Target, an ABM domain-containing protein from Myxococcus: MAVMVMVKLRSQSEYDAVARELVRRGVTSTALLSHVSAATDEGFLVVDIWPSRQAWEQFVSSKLEPCMKAVPGIARPEVRIFEAYNVGWPGRMAEAEEQPQAH

Starting antibody Fv (heavy residues prefixed H:, light L:, target unprefixed; each chain numbered sequentially): VH: QVQLQQPGAEVVKPGASVRLSCKASGYDITDYVMNWVKQRPGQGLEWIGNIDPENGETNHNEKFKSKATLTADTSSSTAYMQLSSLTSDDSAVYYCARQQWLSNSLAYWGQGTTLTVSS VL: DVQMTQSPASLSVSVGETVTITCRASENIKNKLAWYQQKQGKSPQLLVYAAPEIKAGVPSRFSGSGSGTQYSLKINSLQSEDFGSYYCQHVYKFPYTFGSGTKLEIK

Folding the sequences together gives this model.
């Protein structure tokens, strides 16, 4: 069962530091299905779609937590995990030509 | 894959000391805090303390602060707990368990070492 | 120190029944609560973390709930492999104490 994962960081600079650390450690591919991130009035929100809880937990344990711990001064983010009820792409022609999903 | 390897059994005499080992594989032990947990026969779980192998910092349940000394050797990927002045109350199974950074929960456990303190 | 009060201490139940185990903390632990299952002669295994989050591979009949000072583990449609002991643990501040445990016996 696919899951939606919400990660709440303090800032875009924390997000960018973690992303750089992932790249530095050679994390270039994952089972991630979709990755969206945005600034909010309370910080920086990441919304991921993963193919399973196991895929997310394996990524967390083997890659993400070591990267986050390595970022000086990082706060532990709030993380919530939900079973996805529906996962889909908007109309193929519009999305394929305008804004393909990244990450 | 993450594994925590512990010796199955130790038998020691009252008054002695023993050093229990927990060898980690499948990850870098400096990335995670290691916990130690006691379970007497037929009893519940007791948190003894933890150690951050990166810097050697420890936290103890006050009940065990004078009983247990926690150390780690990062070059051998091994955490240690030394138990001193052993009595029959120290006869128990002792687990090591890796603490997840995000949740603080204990997601990976060793198989436990059964310590028997016997004259 | 945060005190954890776990209840009940033991239960004898039939396969197919629904079981609820509770833990009460002496202060708000902000969902920093885990649940473990221990089968006879085995190491504990993590079932639920951060109060409601189910660990991957854990059957969906298990669920965690609660907030603040009161937390519960629920087992729907109990199966014969679910017998054993269950422990909560807070991981809010040191010491990371466990509840006293619940022994679940299957009739």
């Amino acid at each position: 069962m696919a899951v939606m994962v919400m990660v709440k960081l303090r800032s875009q600079s924390e997000y960018d530091a973690v992303a750089r650390e992932l790249v530095r450690r050679g994390v270039t591919s994952t089972a991630l299905l979709s990755h969206v991130s945005a600034a909010t009035d309370e910080g920086f929100l990441v919304v991921d779609i993963w193919p399973s809880r196991q895929a997310w937990e394996q990524f967390v344990s083997s890659k993400l937590e070591p990267c986050m711990k390595a970022v000086p001064g990082i706060a532990r983010p709030e993380v919530r995990i939900f079973e996805a009820y529906n996962v889909g792409w908007p109309g193929r022609m519009a999305e394929a030509e305008e804004q393909p999903q990244a990450h | 894959q993450v594994q925590l390897q512990q010796p199955g059994a130790e038998v020691v005499k009252p008054g002695a000391s023993v050093r229990l080992s927990c060898k980690a594989s499948g990850y870098d032990i400096t990335d995670y805090v290691m916990n130690w947990v006691k379970q007497r026969p037929g009893q519940g779980l007791e948190w003894i303390g933890n150690i951050d192998p990166e810097n050697g910092e420890t936290n103890h349940n006050e009940k065990f602060k004078s009983k247990a000394t926690l150390t780690a050797d990062t070059s051998s990927s091994t955490a240690y707990m030394q138990l001193s002045s052993l009595t029959s109350d120290d006869s128990a199974v002792y687990y090591c368990a890796r603490q997840q950074w995000l949740s603080n929960s204990l997601a990976y456990w060793g198989q436990g070492t059964t310590l028997t303190v016997s004259s | 120190d945060v005190q954890m009060t776990q209840s009940p201490a033991s239960l004898s139940v039939s396969v197919g029944e629904t079981v609820t185990i509770t833990c009460r903390a002496s202060e708000n632990i902000k969902n920093k609560l885990a649940w473990y299952q221990q089968k006879q002669g085995k190491s504990p295994q993590l079932l639920v973390y951060a109060a409601p989050e189910i660990k991957a591979g854990v059957p969906s009949r298990f669920s965690g709930s609660g907030s603040g000072t009161q937390y519960s583990l629920k087992i729907n449609s109990l199966q014969s492999e679910d017998f054993g002991s269950y422990y909560c643990q807070h991981v809010y501040k040191f010491p990371y104490t466990f509840g006293s445990g619940t022994k679940l016996e299957i009739k």

All structures and binding outcomes here were computed, not measured.

## Design 1: H:102 and L:96

With L to F at position H:102 and Y to F at position L:96, predicted binding improved, making this the current lead. In CDR-H3, H:L102 had packed against E65 and P77. The larger ring also reached W56, V60, L64, M68 and V79, keeping the backbone hydrogen bond to E65. Neither residue at L:96 made steady contact, so added hydrophobic packing was the likelier cause.

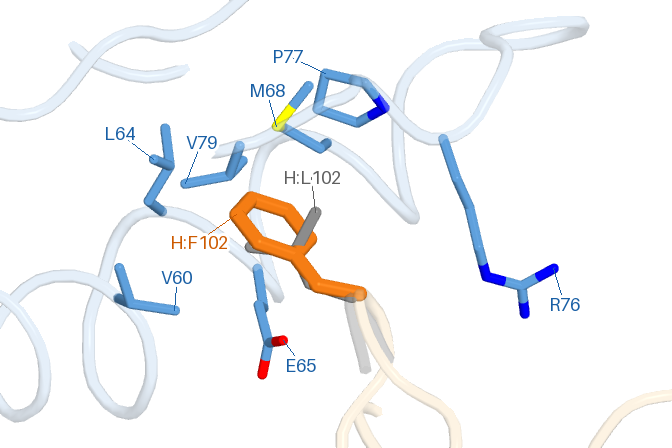
L to F at H:102 near V60, M68 and V79, with the old side chain gray, the new orange and the target blue. Here and below, any dashes link polar atoms that lie close in one sampled model; a bond that most other predictions lack is treated as absent in the text.

## Design 2: H:104

The predicted consequence of N to L at position H:104 was stronger binding, and the change was kept. Asparagine had only grazed R76, whereas leucine packed against it, plausibly using the hydrocarbon stretch of the arginine side chain.

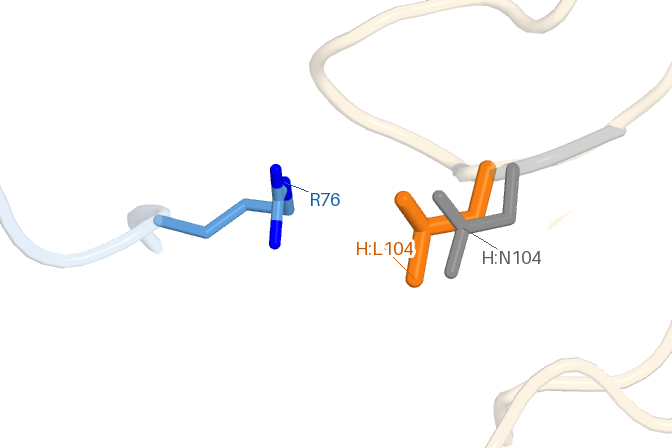
N to L at H:104 beside R76.

## Design 3: H:31 and H:104

The variant with D to Q at position H:31 and L to W at position H:104 trailed the current lead badly in predicted binding. H:D31 had rested on P66 and H:L104 on R76. No reliable complex emerged, so crowding by tryptophan remained only a guess.

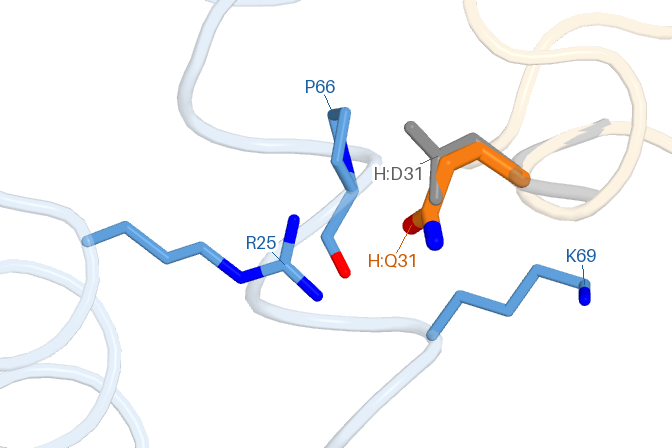
D to Q at H:31, overlaid on the earlier pose near R25, P66 and K69.

## Design 4: H:102 and H:103

Together, F to L at position H:102 and S to Y at position H:103 had a favorable predicted effect and became the current lead. Leucine gave up V60, L64 and M68, while tyrosine packed on strand residue V79, where serine had made no steady contact. Hydrogen bonds from H:R98 to S61 and H:Q100 to E65 disappeared. Covering V79 with two side chains may have outweighed these losses.

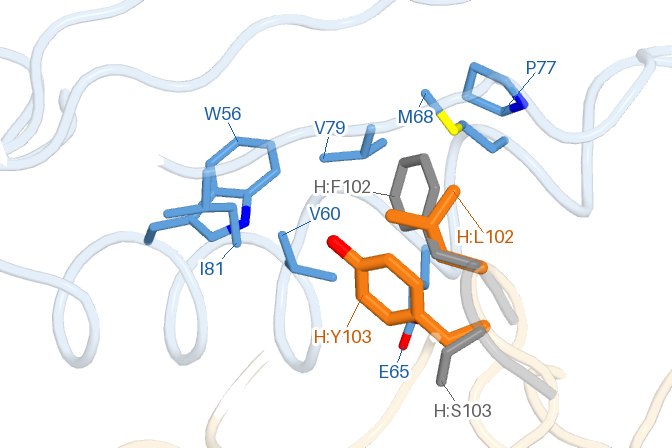
F to L at H:102 and S to Y at H:103 near V60, P77 and V79.

## Design 5: H:32 and L:53

With Y to H at position H:32 and E to Q at position L:53, predicted binding weakened. In CDR-H1, the shorter histidine kept the hydrogen bond to the S61 backbone but lost the one to E65, along with packing on P66. Glutamine reduced a salt bridge with R53 to a hydrogen bond. Either loss could have mattered.

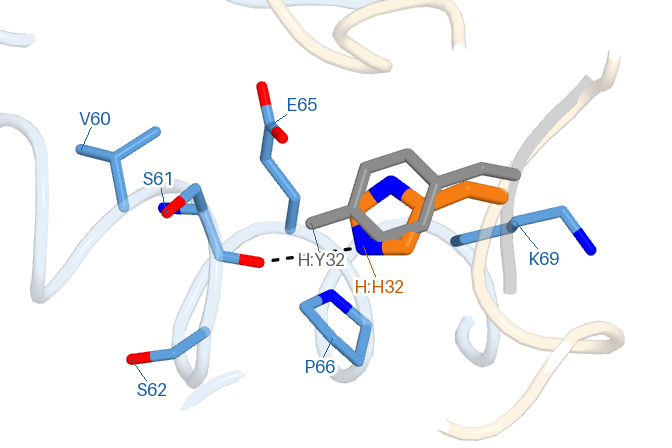
Y to H at H:32 near S61, E65 and P66.

## Design 6: H:103 and L:54

Changing Y to S at position H:103 and I to V at position L:54 was predicted to weaken binding sharply. Both H:103 and H:L102 lost their packing on V79. New polar contacts, including a backbone hydrogen bond from L:V54 to R53, apparently could not compensate for uncovering the strand.

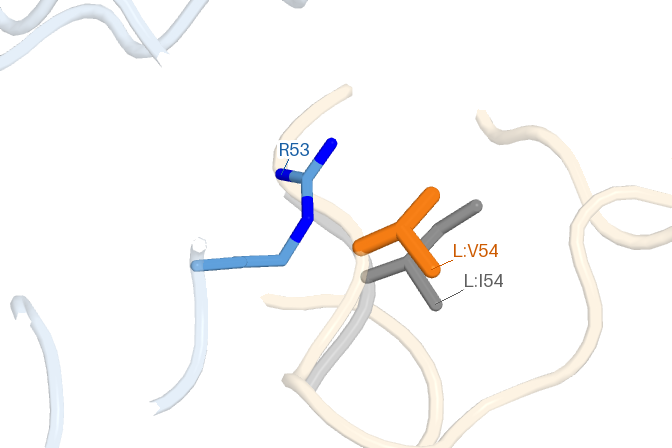
I to V at L:54 beside R53.

## Design 7: H:32, H:102, H:103 and L:55

This variant combined Y to F at position H:32, L to S at position H:102, Y to R at position H:103 and K to D at position L:55. Its predicted binding fell far below the current lead's, and its placement was uncertain. It removed the H:Y32 hydroxyl and put polar side chains where two had covered V79. L:K55 had only brushed the target.

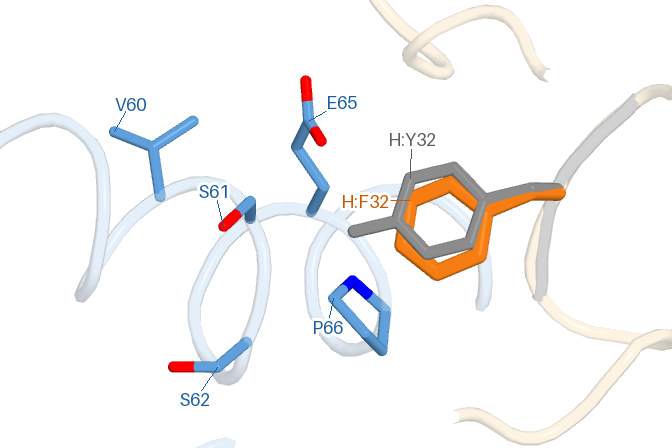
Y to F at H:32, overlaid on the earlier pose near S61 and E65.

## Design 8: H:32, H:104, L:49 and L:53

The computed effect of Y to W at position H:32, L to M at position H:104, Y to D at position L:49 and E to H at position L:53 was strongly unfavorable. No dependable pose was found. Framework residue L:Y49 had hydrogen-bonded to E57, which aspartate might repel, but contacts with E65, R76 and R53 were also at stake.

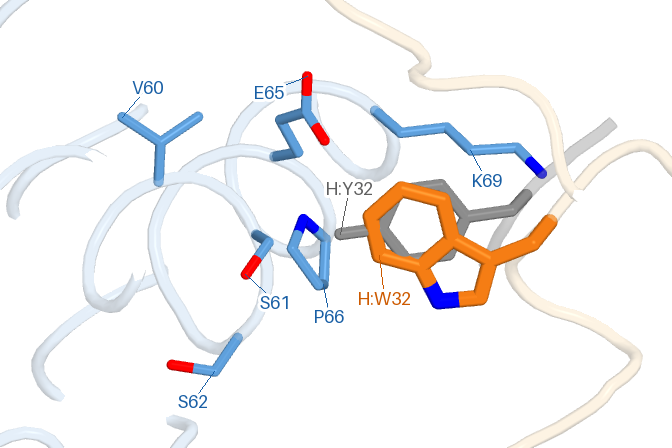
Y to W at H:32 near S61, E65 and P66.

## Design 9: H:31 and H:103

With D to G at position H:31 and Y to T at position H:103, predicted binding dropped steeply, leaving no trustworthy pose. Both changes shrank side chains that had packed on the target, at P66 and V79 respectively, probably leaving too little to cover them.

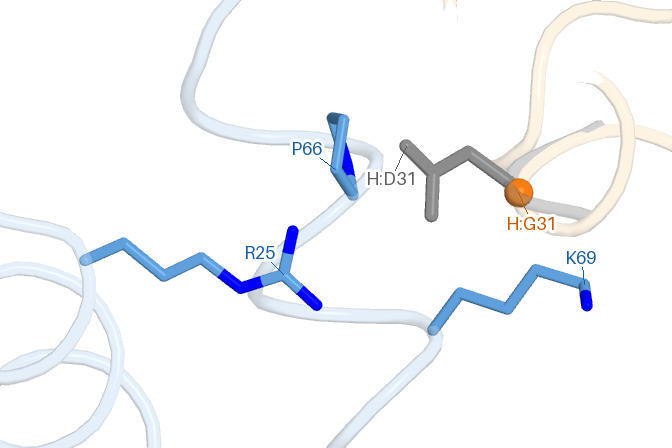
D to G at H:31, overlaid on the earlier pose near R25 and P66.

## Design 10: H:98 and H:101

The modelled consequence of R to F at position H:98 and W to I at position H:101 was much weaker binding. H:R98 had merely skimmed S61, but H:W101 had packed against E65, M68, K69, I74, R76 and P77. Isoleucine probably could not span this surface between helix and loop, though the pose was too uncertain to tell.

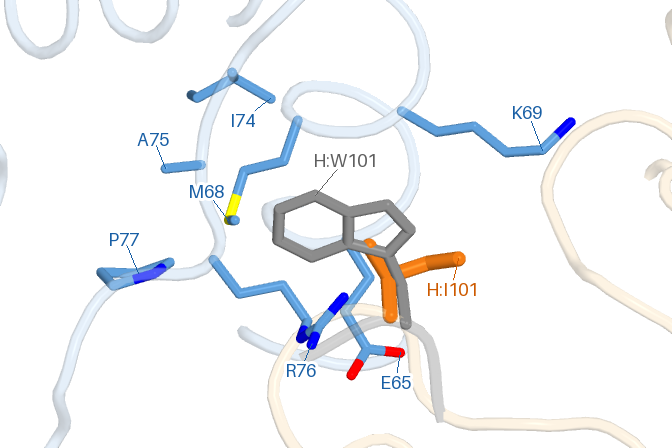
W to I at H:101 near M68, I74 and P77.

## Design 11: H:32, H:101, H:102 and H:108

The variant with Y to R at position H:32, W to V at position H:101, L to I at position H:102 and Y to L at position H:108 lagged far behind the current lead in predicted binding. It did not dock convincingly. The first three positions had all gripped E65, making them likelier causes than H:108, which had hardly reached S61.

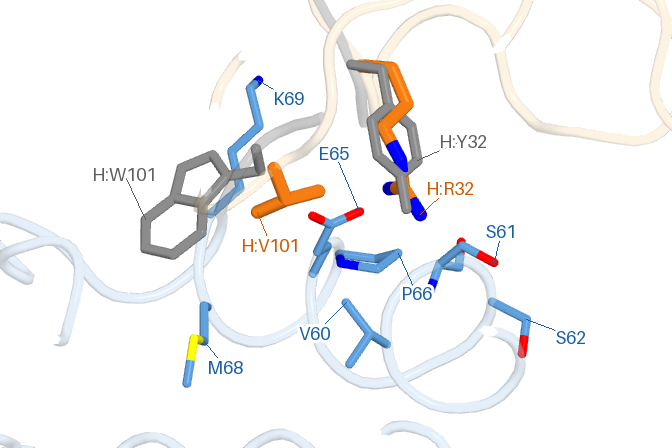
W to V at H:101 and Y to R at H:32, overlaid on the earlier pose around E65.

## Design 12: H:101 and H:104

Pairing W to A at position H:101 with L to W at position H:104 had a very unfavorable predicted effect, with no settled pose. Both original residues had packed on R76. A tryptophan three positions along apparently could not replace the broad ring removed from H:101.

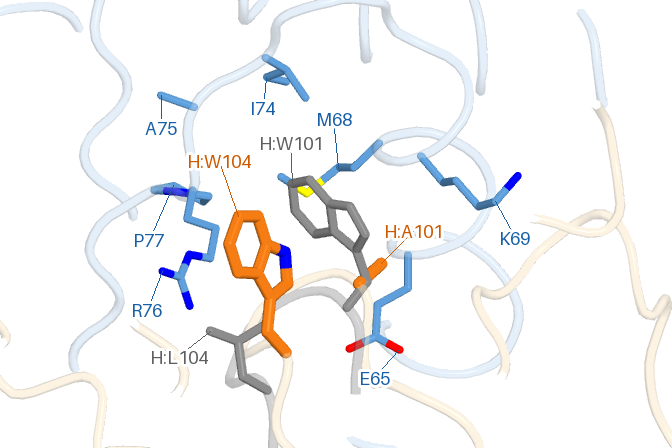
W to A at H:101 and L to W at H:104 near M68, R76 and P77.

## Design 13: H:32, H:98, H:100 and H:102

With Y to D at position H:32, R to S at position H:98, Q to S at position H:100 and L to N at position H:102, predicted binding weakened greatly. The pose was unresolved. H:R98 and H:Q100 had made only glancing contacts, so an acid near E65 and a polar amide facing P77 and V79 were more plausible liabilities.

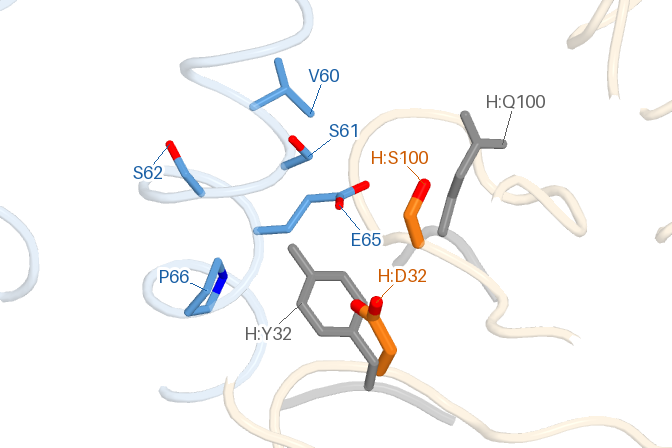
Y to D at H:32 and Q to S at H:100, overlaid on the earlier pose near S61 and E65.

## Design 14: H:52 and L:49

Changing D to N at position H:52 and Y to D at position L:49 was predicted to weaken binding severely, and no credible pose remained. The first change removed the charge that paired CDR-H2 with K69, and the second replaced a hydrogen-bond partner of E57 with a like charge. Their effects could not be separated.

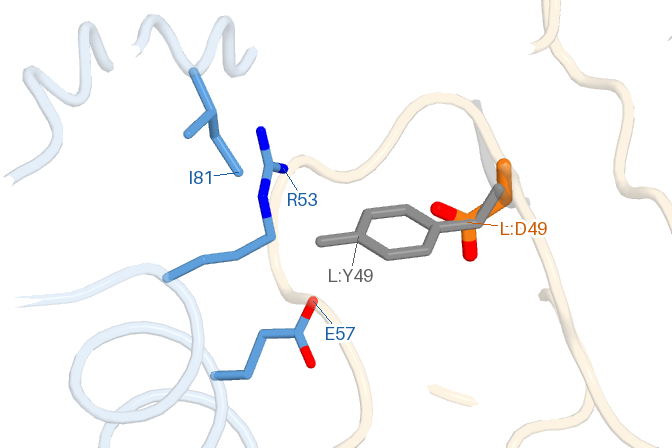
Y to D at L:49, overlaid on the earlier pose near R53, E57 and I81.

## Design 15: H:104 and H:106

The variant with L to N at position H:104 and L to F at position H:106 fell well short of the current lead in predicted binding. Packing on R76 faded to a graze, reversing design 2, although H:R98 regained its hydrogen bond to S61. Neither residue at H:106 touched the target steadily, so any effect there was probably indirect.

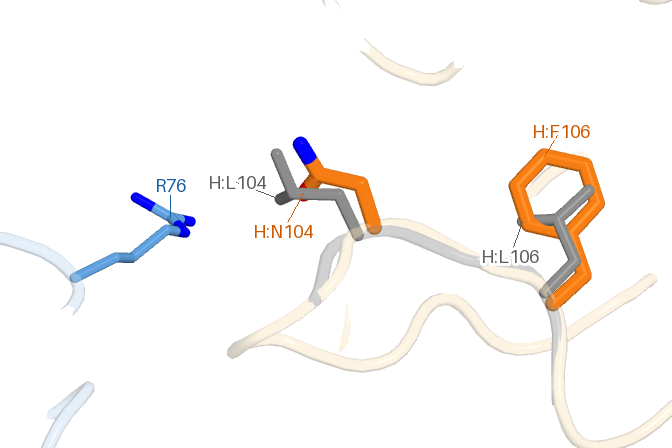
L to N at H:104 and L to F at H:106, shown with R76.

## Design 16: H:31, H:54, H:101 and H:102

The predicted effect of D to E at position H:31, E to D at position H:54, W to Y at position H:101 and L to Q at position H:102 was markedly unfavorable. The complex was poorly defined. The acids near P66 and K69 kept their charges, so the smaller ring and polar glutamine at the hydrophobic center seemed likelier causes.

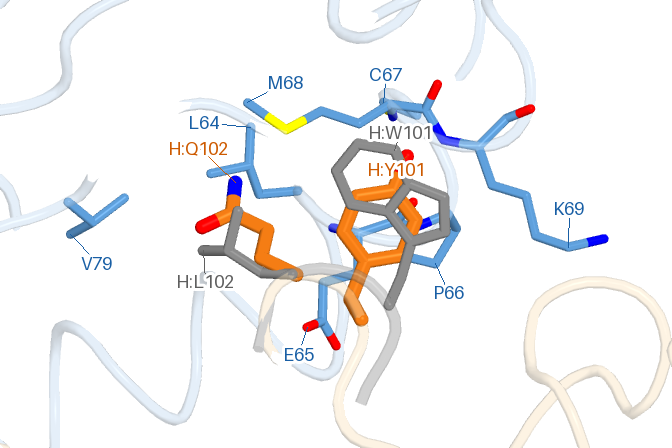
W to Y at H:101 and L to Q at H:102, overlaid on the earlier pose near E65, M68 and V79.

## Design 17: H:101 and H:103

With W to F at position H:101 and Y to E at position H:103, predicted binding was far weaker and the pose unreliable. Phenylalanine offered less surface than the tryptophan that had lain against M68, I74 and P77, while glutamate put charge where tyrosine had covered V79. Either could have contributed.

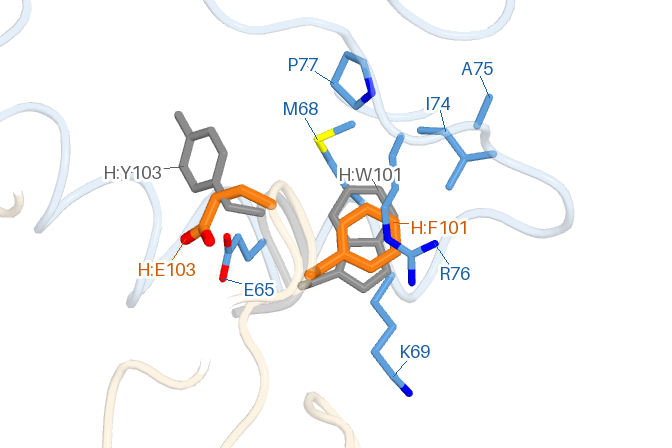
W to F at H:101 and Y to E at H:103 near M68, I74 and P77.

## Design 18: H:54, H:108, L:53 and L:54

Combining E to D at position H:54, Y to L at position H:108, E to Q at position L:53 and I to V at position L:54 strengthened predicted binding, and all four were kept. H:54 lost its K69 salt bridge and H:108 its faint contact with S61. In CDR-L2, L:Q53 traded the R53 salt bridge for hydrogen bonds to R53 and the I81 backbone, while the L:V54 backbone bonded to R53. H:L102 reached V60, H:Y103 hydrogen-bonded to W56, and L:Y49 to R53.

This suggested a closer fit, though no change could be credited alone. It also pointed toward the heavy-chain changes as the trouble in designs 5 and 6.

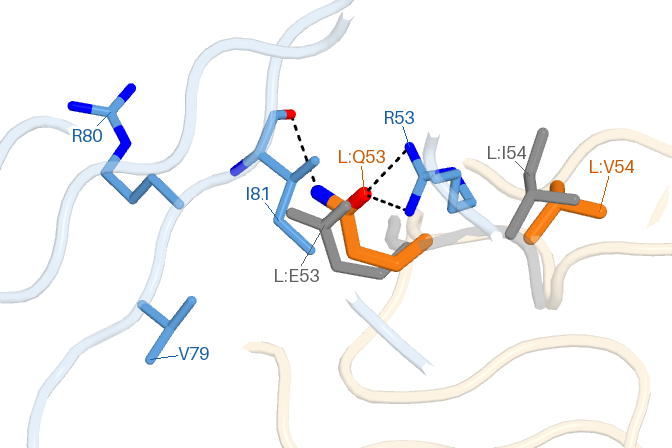
E to Q at L:53 and I to V at L:54 near R53 and I81.

## What the predictions favored

Design 18 was best overall, with a confidently modelled interface and far better predicted binding than the start.

Final sequence: VH: QVQLQQPGAEVVKPGASVRLSCKASGYDITDYVMNWVKQRPGQGLEWIGNIDPDNGETNHNEKFKSKATLTADTSSSTAYMQLSSLTSDDSAVYYCARQQWLYLSLALWGQGTTLTVSS VL: DVQMTQSPASLSVSVGETVTITCRASENIKNKLAWYQQKQGKSPQLLVYAAPQVKAGVPSRFSGSGSGTQYSLKINSLQSEDFGSYYCQHVYKFPFTFGSGTKLEIK

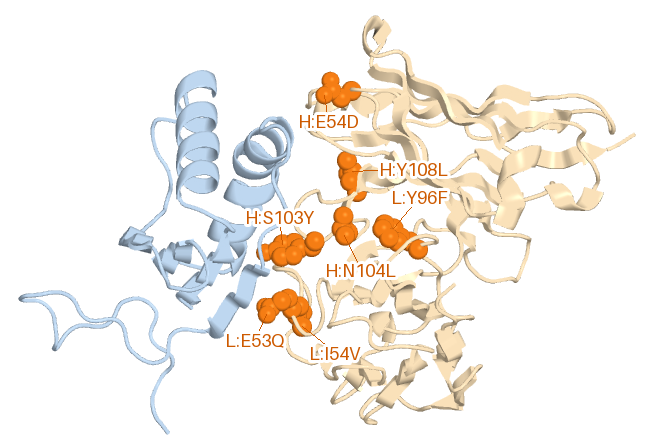
The final complex, with the target pale blue, the binder pale orange and side chains differing from the start as orange spheres.

The predictions favored a hydrophobic CDR-H3: tryptophan at H:101 against M68, I74 and P77, leucine or phenylalanine at H:102, tyrosine at H:103 over V79, and leucine at H:104 against R76. Only the H:104 preference was isolated by a single change.

Around this center, they favored tyrosine at H:32 for S61 and E65, aspartate at H:31 for P66 and R25, aspartate at H:52 for K69, and tyrosine at L:49 for R53 and E57. Neutral glutamine suited L:53, bonding to R53 and I81.

Designs fared poorly in prediction when they shrank H:101, put small or charged residues at H:103, made H:102 polar, placed tryptophan at H:104, replaced H:Y32 or put an acid at L:49. These changes always came with others, so each remained a caution rather than a rule.